Researcher: A lysine lies among the mostly hydrophobic side chains of this site on CutA, the divalent-cation tolerance protein from a Rhodospirillales bacterium.

The target sequence is: MDACLVYVTAAHRDEARAIAQALVEQRLAACVNLLEGITSVYRWDGALHEDSEALLLIKTRSENTSRLIATIKEMHSYTNRPMN

The starting 64-residue minibinder is: GLRIRIFPLDENDPSYSPKTRERIRILKQLIERMERGDDSPETRKKDLEESYRVIEAILKDLSQ

Predicted structure:
């Protein structure tokens, strides 16, 4: 088997947690490390900005990567759909 | 929002140092053990922590 590391950053911790749980539950990842509370500091349009992010460190088999990526993208698209 | 980066870890890649290749082998063993699911909660926690340290070491070696 070939190992693969997948590195994912997400804007919302609830989304990242849901992704991590789904990937392990569906056996698309052996395990996921979730690191919350990441602050990104940057300059934009003449001003200083701070954003919160979450990081997923996903350990998996290379054969799972296509379905793993598709699952993440589907969950992200669904989470960020306009509601109401 | 969402950024995804994929790092295939081929232990036979000649561009990796011998130490990095050994770490990839260790990571593969940890993945197989966690997939079996027949270990104790204590062993699972140890393996999760070790997998993080092994990945950190691989990424550090590759940045040099």
């Amino acid at each position: 088997m070939d190992a693969c590391l997948v590195y994912v950053t997400a804007a919302h911790r609830d989304e990242a947690r849901a992704i991590a749980q789904a990937l392990v539950e569906q056996r698309l990842a052996a395990c996921v490390n979730l690191l919350e509370g990441i602050t990104s500091v940057y300059r934009w349009d003449g001003a200083l900005h701070e954003d919160s992010e979450a990081l997923l460190l996903i350990k998996t088999r290379s054969e799972n990567t296509s379905r793993l990526i598709a699952t993440i993208k589907e969950m992200h698209s669904y989470t960020n759909r306009p509601m109401n | 929002g969402l950024r995804i980066r994929i790092f295939p870890l081929d232990e036979n890649d000649p561009s990796y140092s011998p130490k990095t290749r050994e770490r990839i082998r260790i990571l593969k063993q940890l993945i197989e053990r966690m997939e079996r699911g027949d270990d104790s909660p204590e062993t699972r926690k140890k393996d999760l922590e070790e997998s993080y340290r092994v990945i950190e070491a691989i990424l550090k070696d590759l940045s040099q």

Modeller: All structures and binding outcomes here are predicted, not measured. The binder pairs its strand with a target strand and lays two helices across the sheet, around that lysine, Lys59.

Researcher: Binder Glu32, in the first helix, rests on target Met1. Would E32V improve predicted binding?

Modeller: No, it's a lateral change. Valine only grazes target Met1 and Arg61, suggesting the original contact matters little.

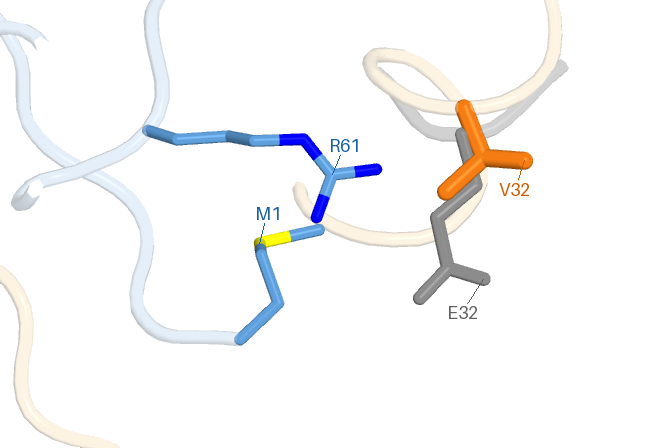
E32V, with the old side chain gray, the new orange, and target Met1 and Arg61 blue. In every panel, a dashed line is a polar contact in that particular model; the text goes by what most predictions agree on, which may be fewer bonds.

Researcher: Pro8, in the binder strand, brushes target Ala3 and Cys4. Is P8Y predicted stronger, weaker or unchanged?

Modeller: Stronger, making it the current lead. Tyrosine lies against target Cys4 and Ser62, probably covering surface that proline leaves bare.

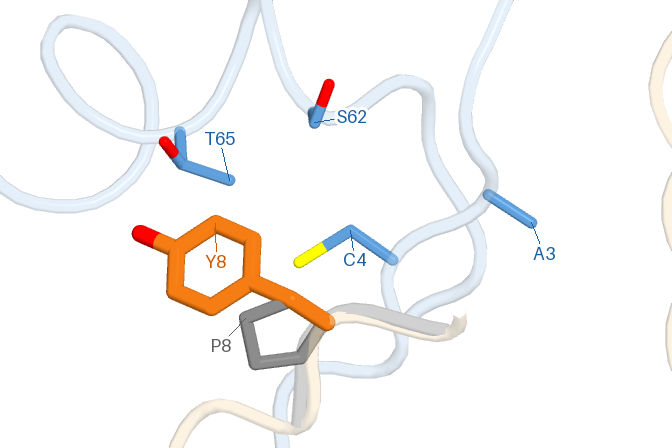
P8Y beside target Ala3, Cys4, Ser62 and Thr65.

Researcher: Binder Glu35, in the first helix, forms a salt bridge with target Arg61. Does E35L give the target a stronger predicted partner?

Modeller: No, a weaker one. The variant cannot be placed reliably, but losing the charge pair is a plausible cause.

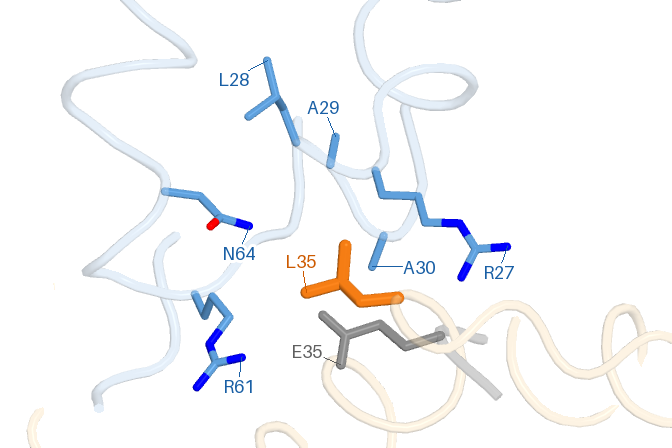
E35L near target Arg27, Ala30 and Arg61.

Researcher: Binder Phe7 meets target Leu5 through packing and a backbone hydrogen bond. Would you call F7Y stronger or weaker?

Modeller: Stronger in the prediction, so it joins the current lead. Its contacts stay the same and don't explain the gain.

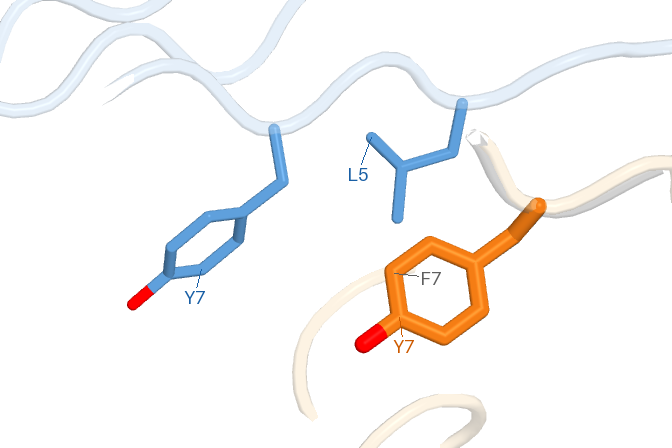
F7Y beside target Leu5 and Tyr7.

Researcher: Binder Ile55, in the second helix, touches target Leu5 and Lys59. Does I55F bring stronger modelled binding?

Modeller: Yes, far stronger, and it is carried forward. The ring keeps both contacts and adds target Val6, Tyr7, Leu57 and Ile58, apparently filling hydrophobic space over the sheet. Binder Tyr8 also gains a hydrogen bond to target Thr65.

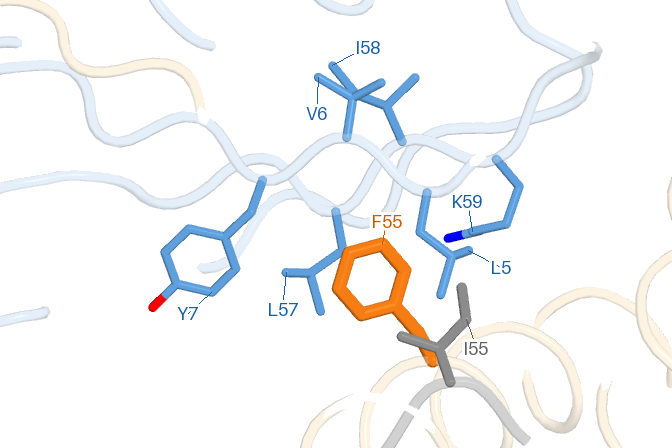
I55F among target Leu5, Val6, Tyr7, Leu57, Ile58 and Lys59.

Researcher: Binder Ser51, a helical turn away, touches target Lys59. What would you expect from S51E?

Modeller: Expect much weaker binding. Glutamate forms a salt bridge with target Lys59 and a hydrogen bond with target Tyr7, but binder Gly1 and Leu2 lose contacts with target Ala11 and Ala10, respectively. Accommodating the larger, charged group may disturb the strand pairing.

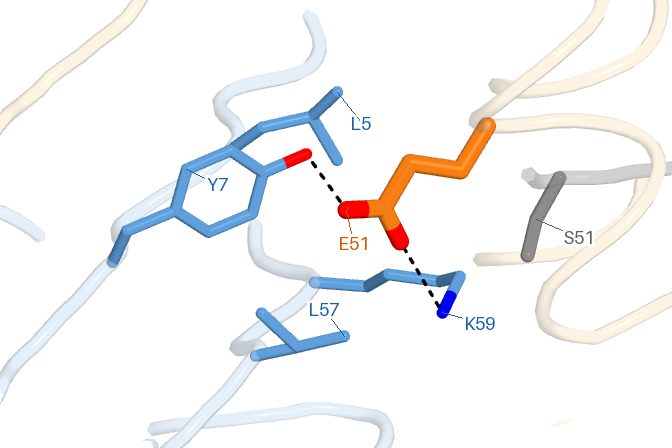
S51E near target Leu5, Tyr7, Leu57 and Lys59, with the old binder laid onto the new pose.

Researcher: Binder Phe55 spans the target strands carrying Leu5 and Lys59. Would F55L improve on the current lead?

Modeller: No, a large predicted setback. Leucine loses target Val6, Tyr7 and Ile58. Like isoleucine, it seems to lack the ring's reach.

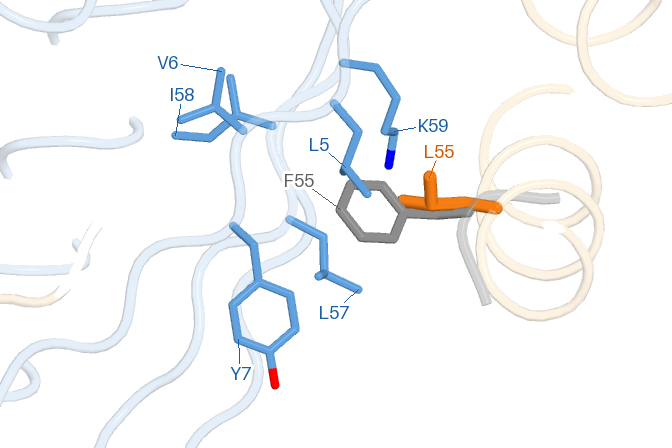
F55L among target Leu5, Val6, Tyr7, Leu57, Ile58 and Lys59.

Researcher: Binder Tyr52, in the second helix, covers target Asn33, Leu35 and Leu57. Where does Y52S fall: stronger, weaker or unchanged?

Modeller: Predicted far weaker. Serine only skims target Asn33 and Lys59, probably leaving both leucines uncovered.

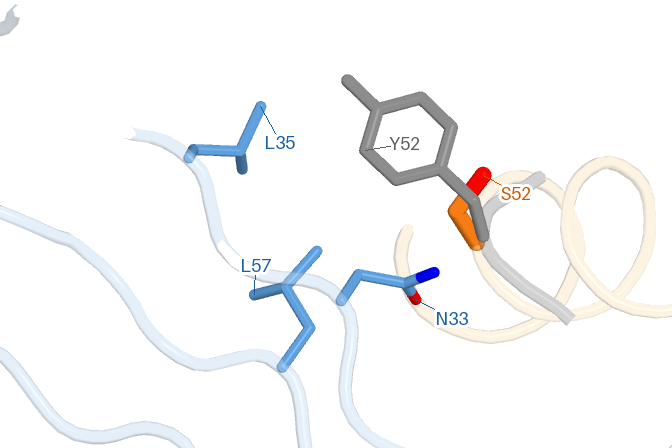
Y52S beside target Asn33, Leu35 and Leu57.

Researcher: Binder Glu35 still pairs with target Arg61. Does E35D make a stronger partner?

Modeller: No, a predicted equivalent, so glutamate stays. Aspartate preserves the salt bridge, suggesting that charge matters more than length.

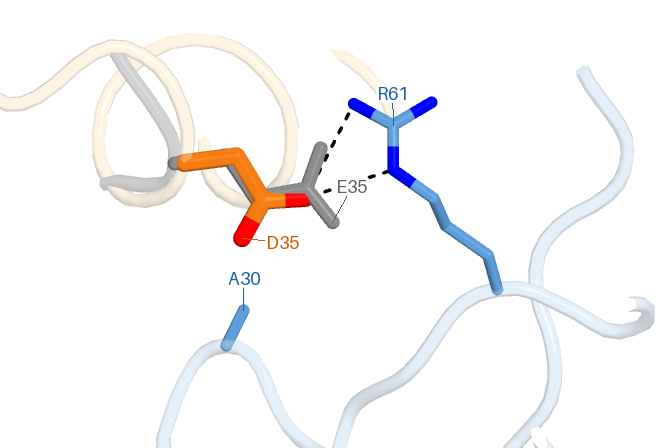
E35D beside target Ala30 and Arg61.

Researcher: Binder Leu27, in the first helix, contacts target Ala3, Leu5 and Lys59. Is L27V stronger or weaker?

Modeller: Neither; computed binding is comparable. Valine hardly reaches those residues, so this packing appears dispensable.

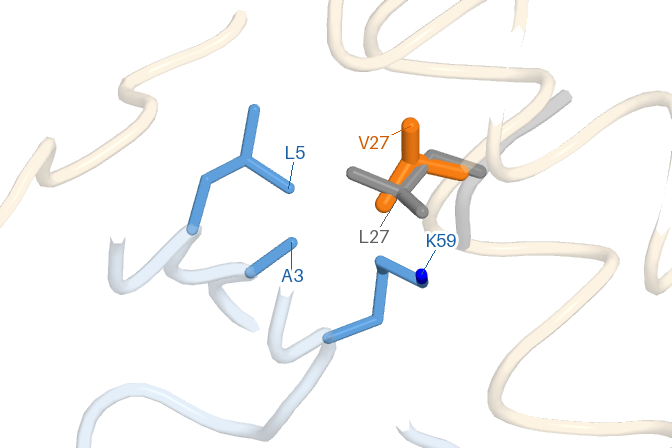
L27V near target Ala3, Leu5 and Lys59.

Researcher: Binder Tyr7 pairs with target Leu5 and rests against it. Does the reversal, Y7F, strengthen binding?

Modeller: No, predicted binding matches the current lead, which keeps tyrosine. Contacts are again unchanged. The hydroxyl's earlier benefit may depend on context, since binder Phe55 is now present.

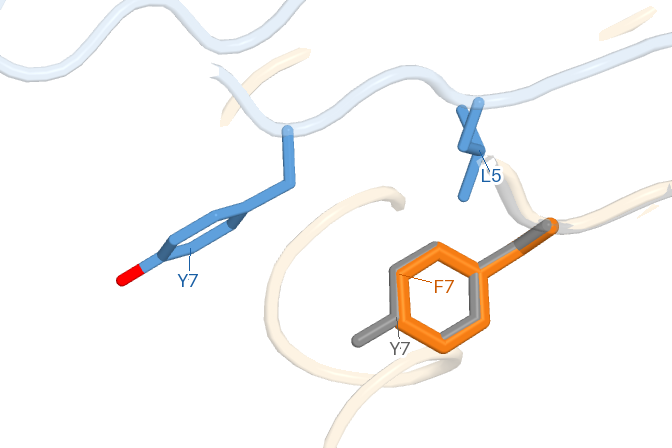
Y7F beside target Leu5 and Tyr7.

Researcher: What would you expect from E35I, replacing the binder glutamate paired with target Arg61?

Modeller: Expect much weaker binding. Isoleucine touches target Arg27, Ala29, Ala30, Thr60 and Arg61, but the salt bridge goes, and binder Tyr8 leaves target Thr65. Extra packing seems a poor substitute for the charge.

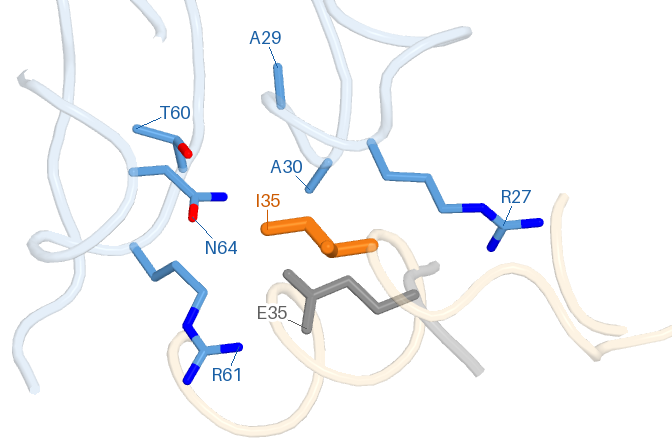
E35I among target Arg27, Ala29, Ala30, Thr60 and Arg61.

Researcher: Binder Met34, in the first helix, sits against target Ala30 and Cys31. Would M34F be an improvement?

Modeller: No, a lateral move in the prediction. The ring touches the same residues, apparently finding no further surface to cover.

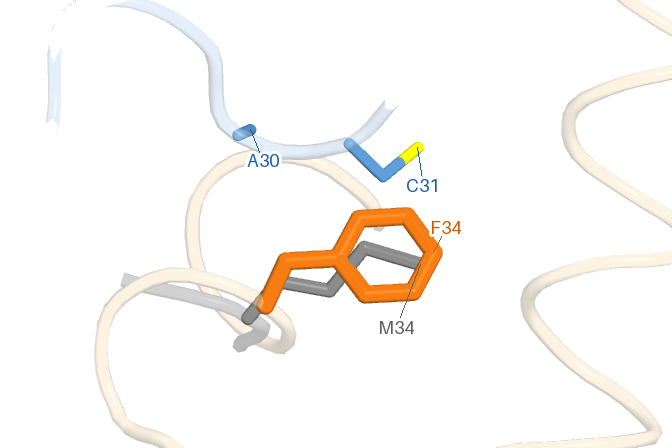
M34F beside target Ala30 and Cys31.

Researcher: Binder Leu59, in the second helix, touches target Tyr7. How would you class L59R?

Modeller: No predicted change. Arginine keeps that contact, perhaps through the hydrocarbon part of its side chain.

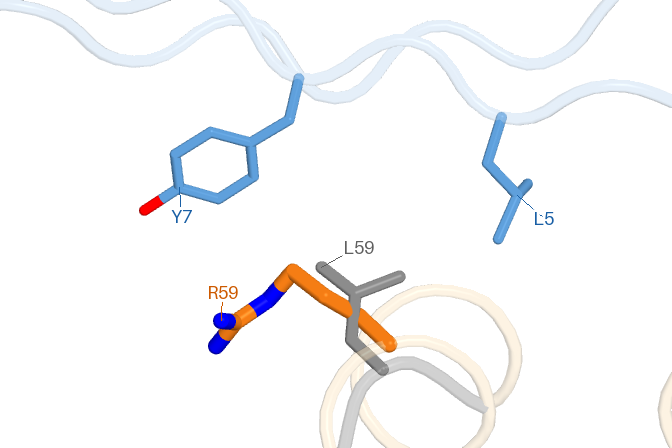
L59R near target Leu5 and Tyr7.

Researcher: Binder Leu9, just past the strand, makes a backbone hydrogen bond with target Ala3 and nestles against it and target Leu5. Does L9P give a stronger partner?

Modeller: No, a far weaker one is predicted, with no dependable placement. Proline lacks an amide hydrogen and restricts the backbone, so it probably disrupts the pairing.

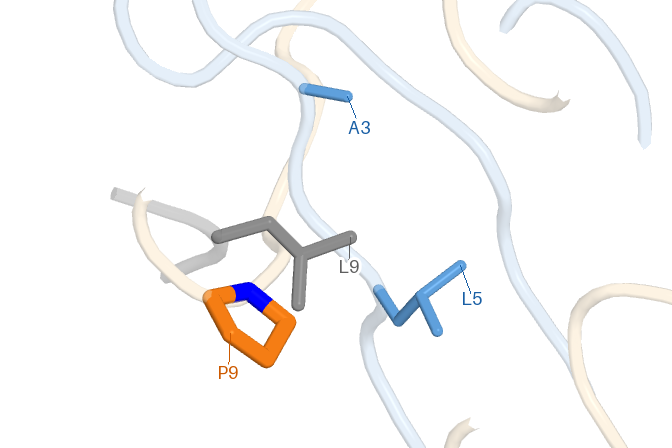
L9P near target Ala3 and Leu5, with the variant laid onto the earlier design's pose.

Researcher: Binder Tyr8 touches target Cys4 and hydrogen-bonds to target Thr65. Would you call Y8F stronger or weaker?

Modeller: Neither; the prediction is comparable. Phenylalanine contacts target Cys4, Ser62 and Thr65 without that bond, suggesting the ring supplies the advantage over proline.

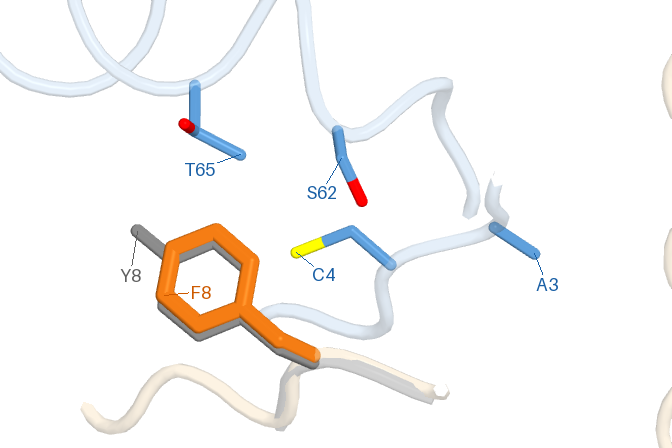
Y8F beside target Ala3, Cys4, Ser62 and Thr65.

Researcher: Binder Ile58, in the second helix, leans on target Leu5. Does I58A bring stronger binding?

Modeller: No, modelled binding weakens greatly. Alanine scarcely reaches that leucine and likely leaves a gap.

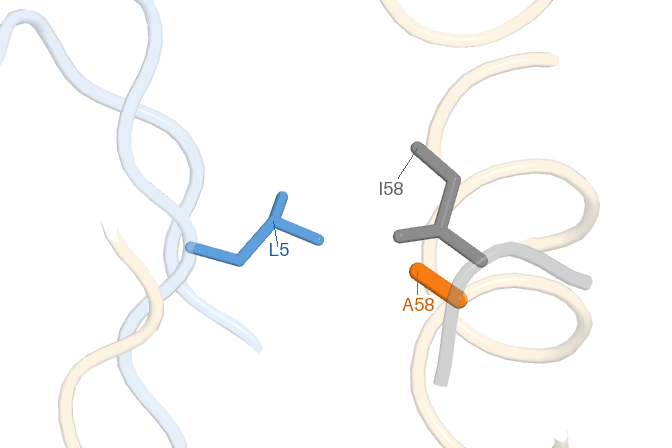
I58A beside target Leu5.

Researcher: Arg3, in the binder strand, pairs through its backbone with target Thr9. What would you expect from R3Y?

Modeller: Expect roughly unchanged binding. Tyrosine keeps the pairing and adds contact with target Tyr7, so the backbone probably matters most here.

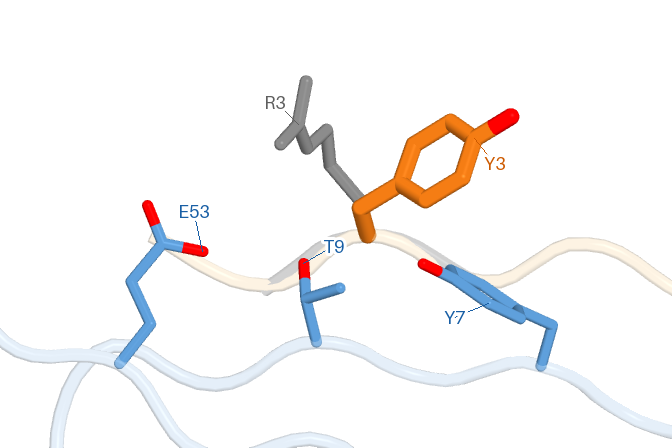
R3Y near target Tyr7, Thr9 and Glu53.

Researcher: Binder Ile58 still rests on target Leu5. Would I58M improve on the current lead?

Modeller: No, a predicted setback. Methionine also touches that leucine, but its flexible chain may fit less snugly than branched isoleucine.

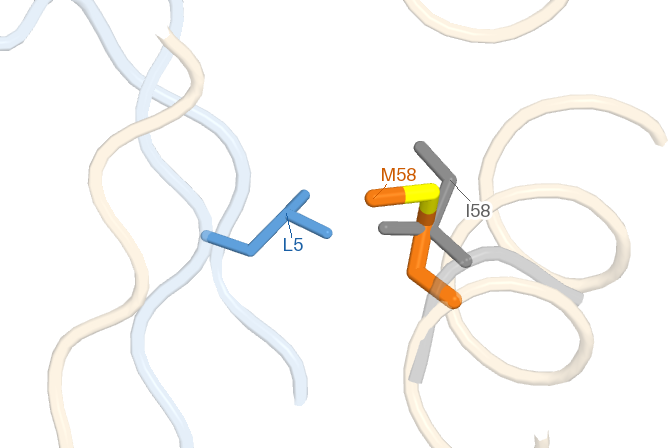
I58M beside target Leu5.

Researcher: Which design comes out best overall?

Modeller: P8Y+F7Y+I55F, with a confidently modelled interface and far stronger predicted binding than the start.

Its sequence is: GLRIRIYYLDENDPSYSPKTRERIRILKQLIERMERGDDSPETRKKDLEESYRVFEAILKDLSQ

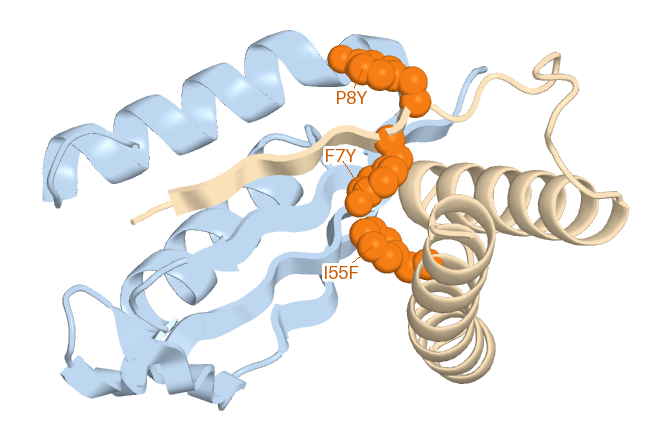
The whole complex, with the target pale blue, the binder pale orange and the P8Y+F7Y+I55F side chains as orange spheres.

Researcher: What does this target want from a binder?

Modeller: The predictions favor backbone pairing along target Ala3 to Ala11, with an aromatic ring at binder position 8. Tyrosine or phenylalanine serves at binder position 7 once Phe55 is present. Over the sheet, they favor binder Phe55 reaching across the strands, binder Tyr52 covering target Leu35 and Leu57, and binder Ile58 against target Leu5. Binder position 35 does best with an acidic side chain facing target Arg61.

Binder positions 3, 27, 32, 34 and 59 tolerate the edits tried without gaining from them. The predictions disfavor proline at binder position 9, glutamate at 51, aliphatic replacements at 35, methionine at 58, and smaller side chains at 52, 55 or 58.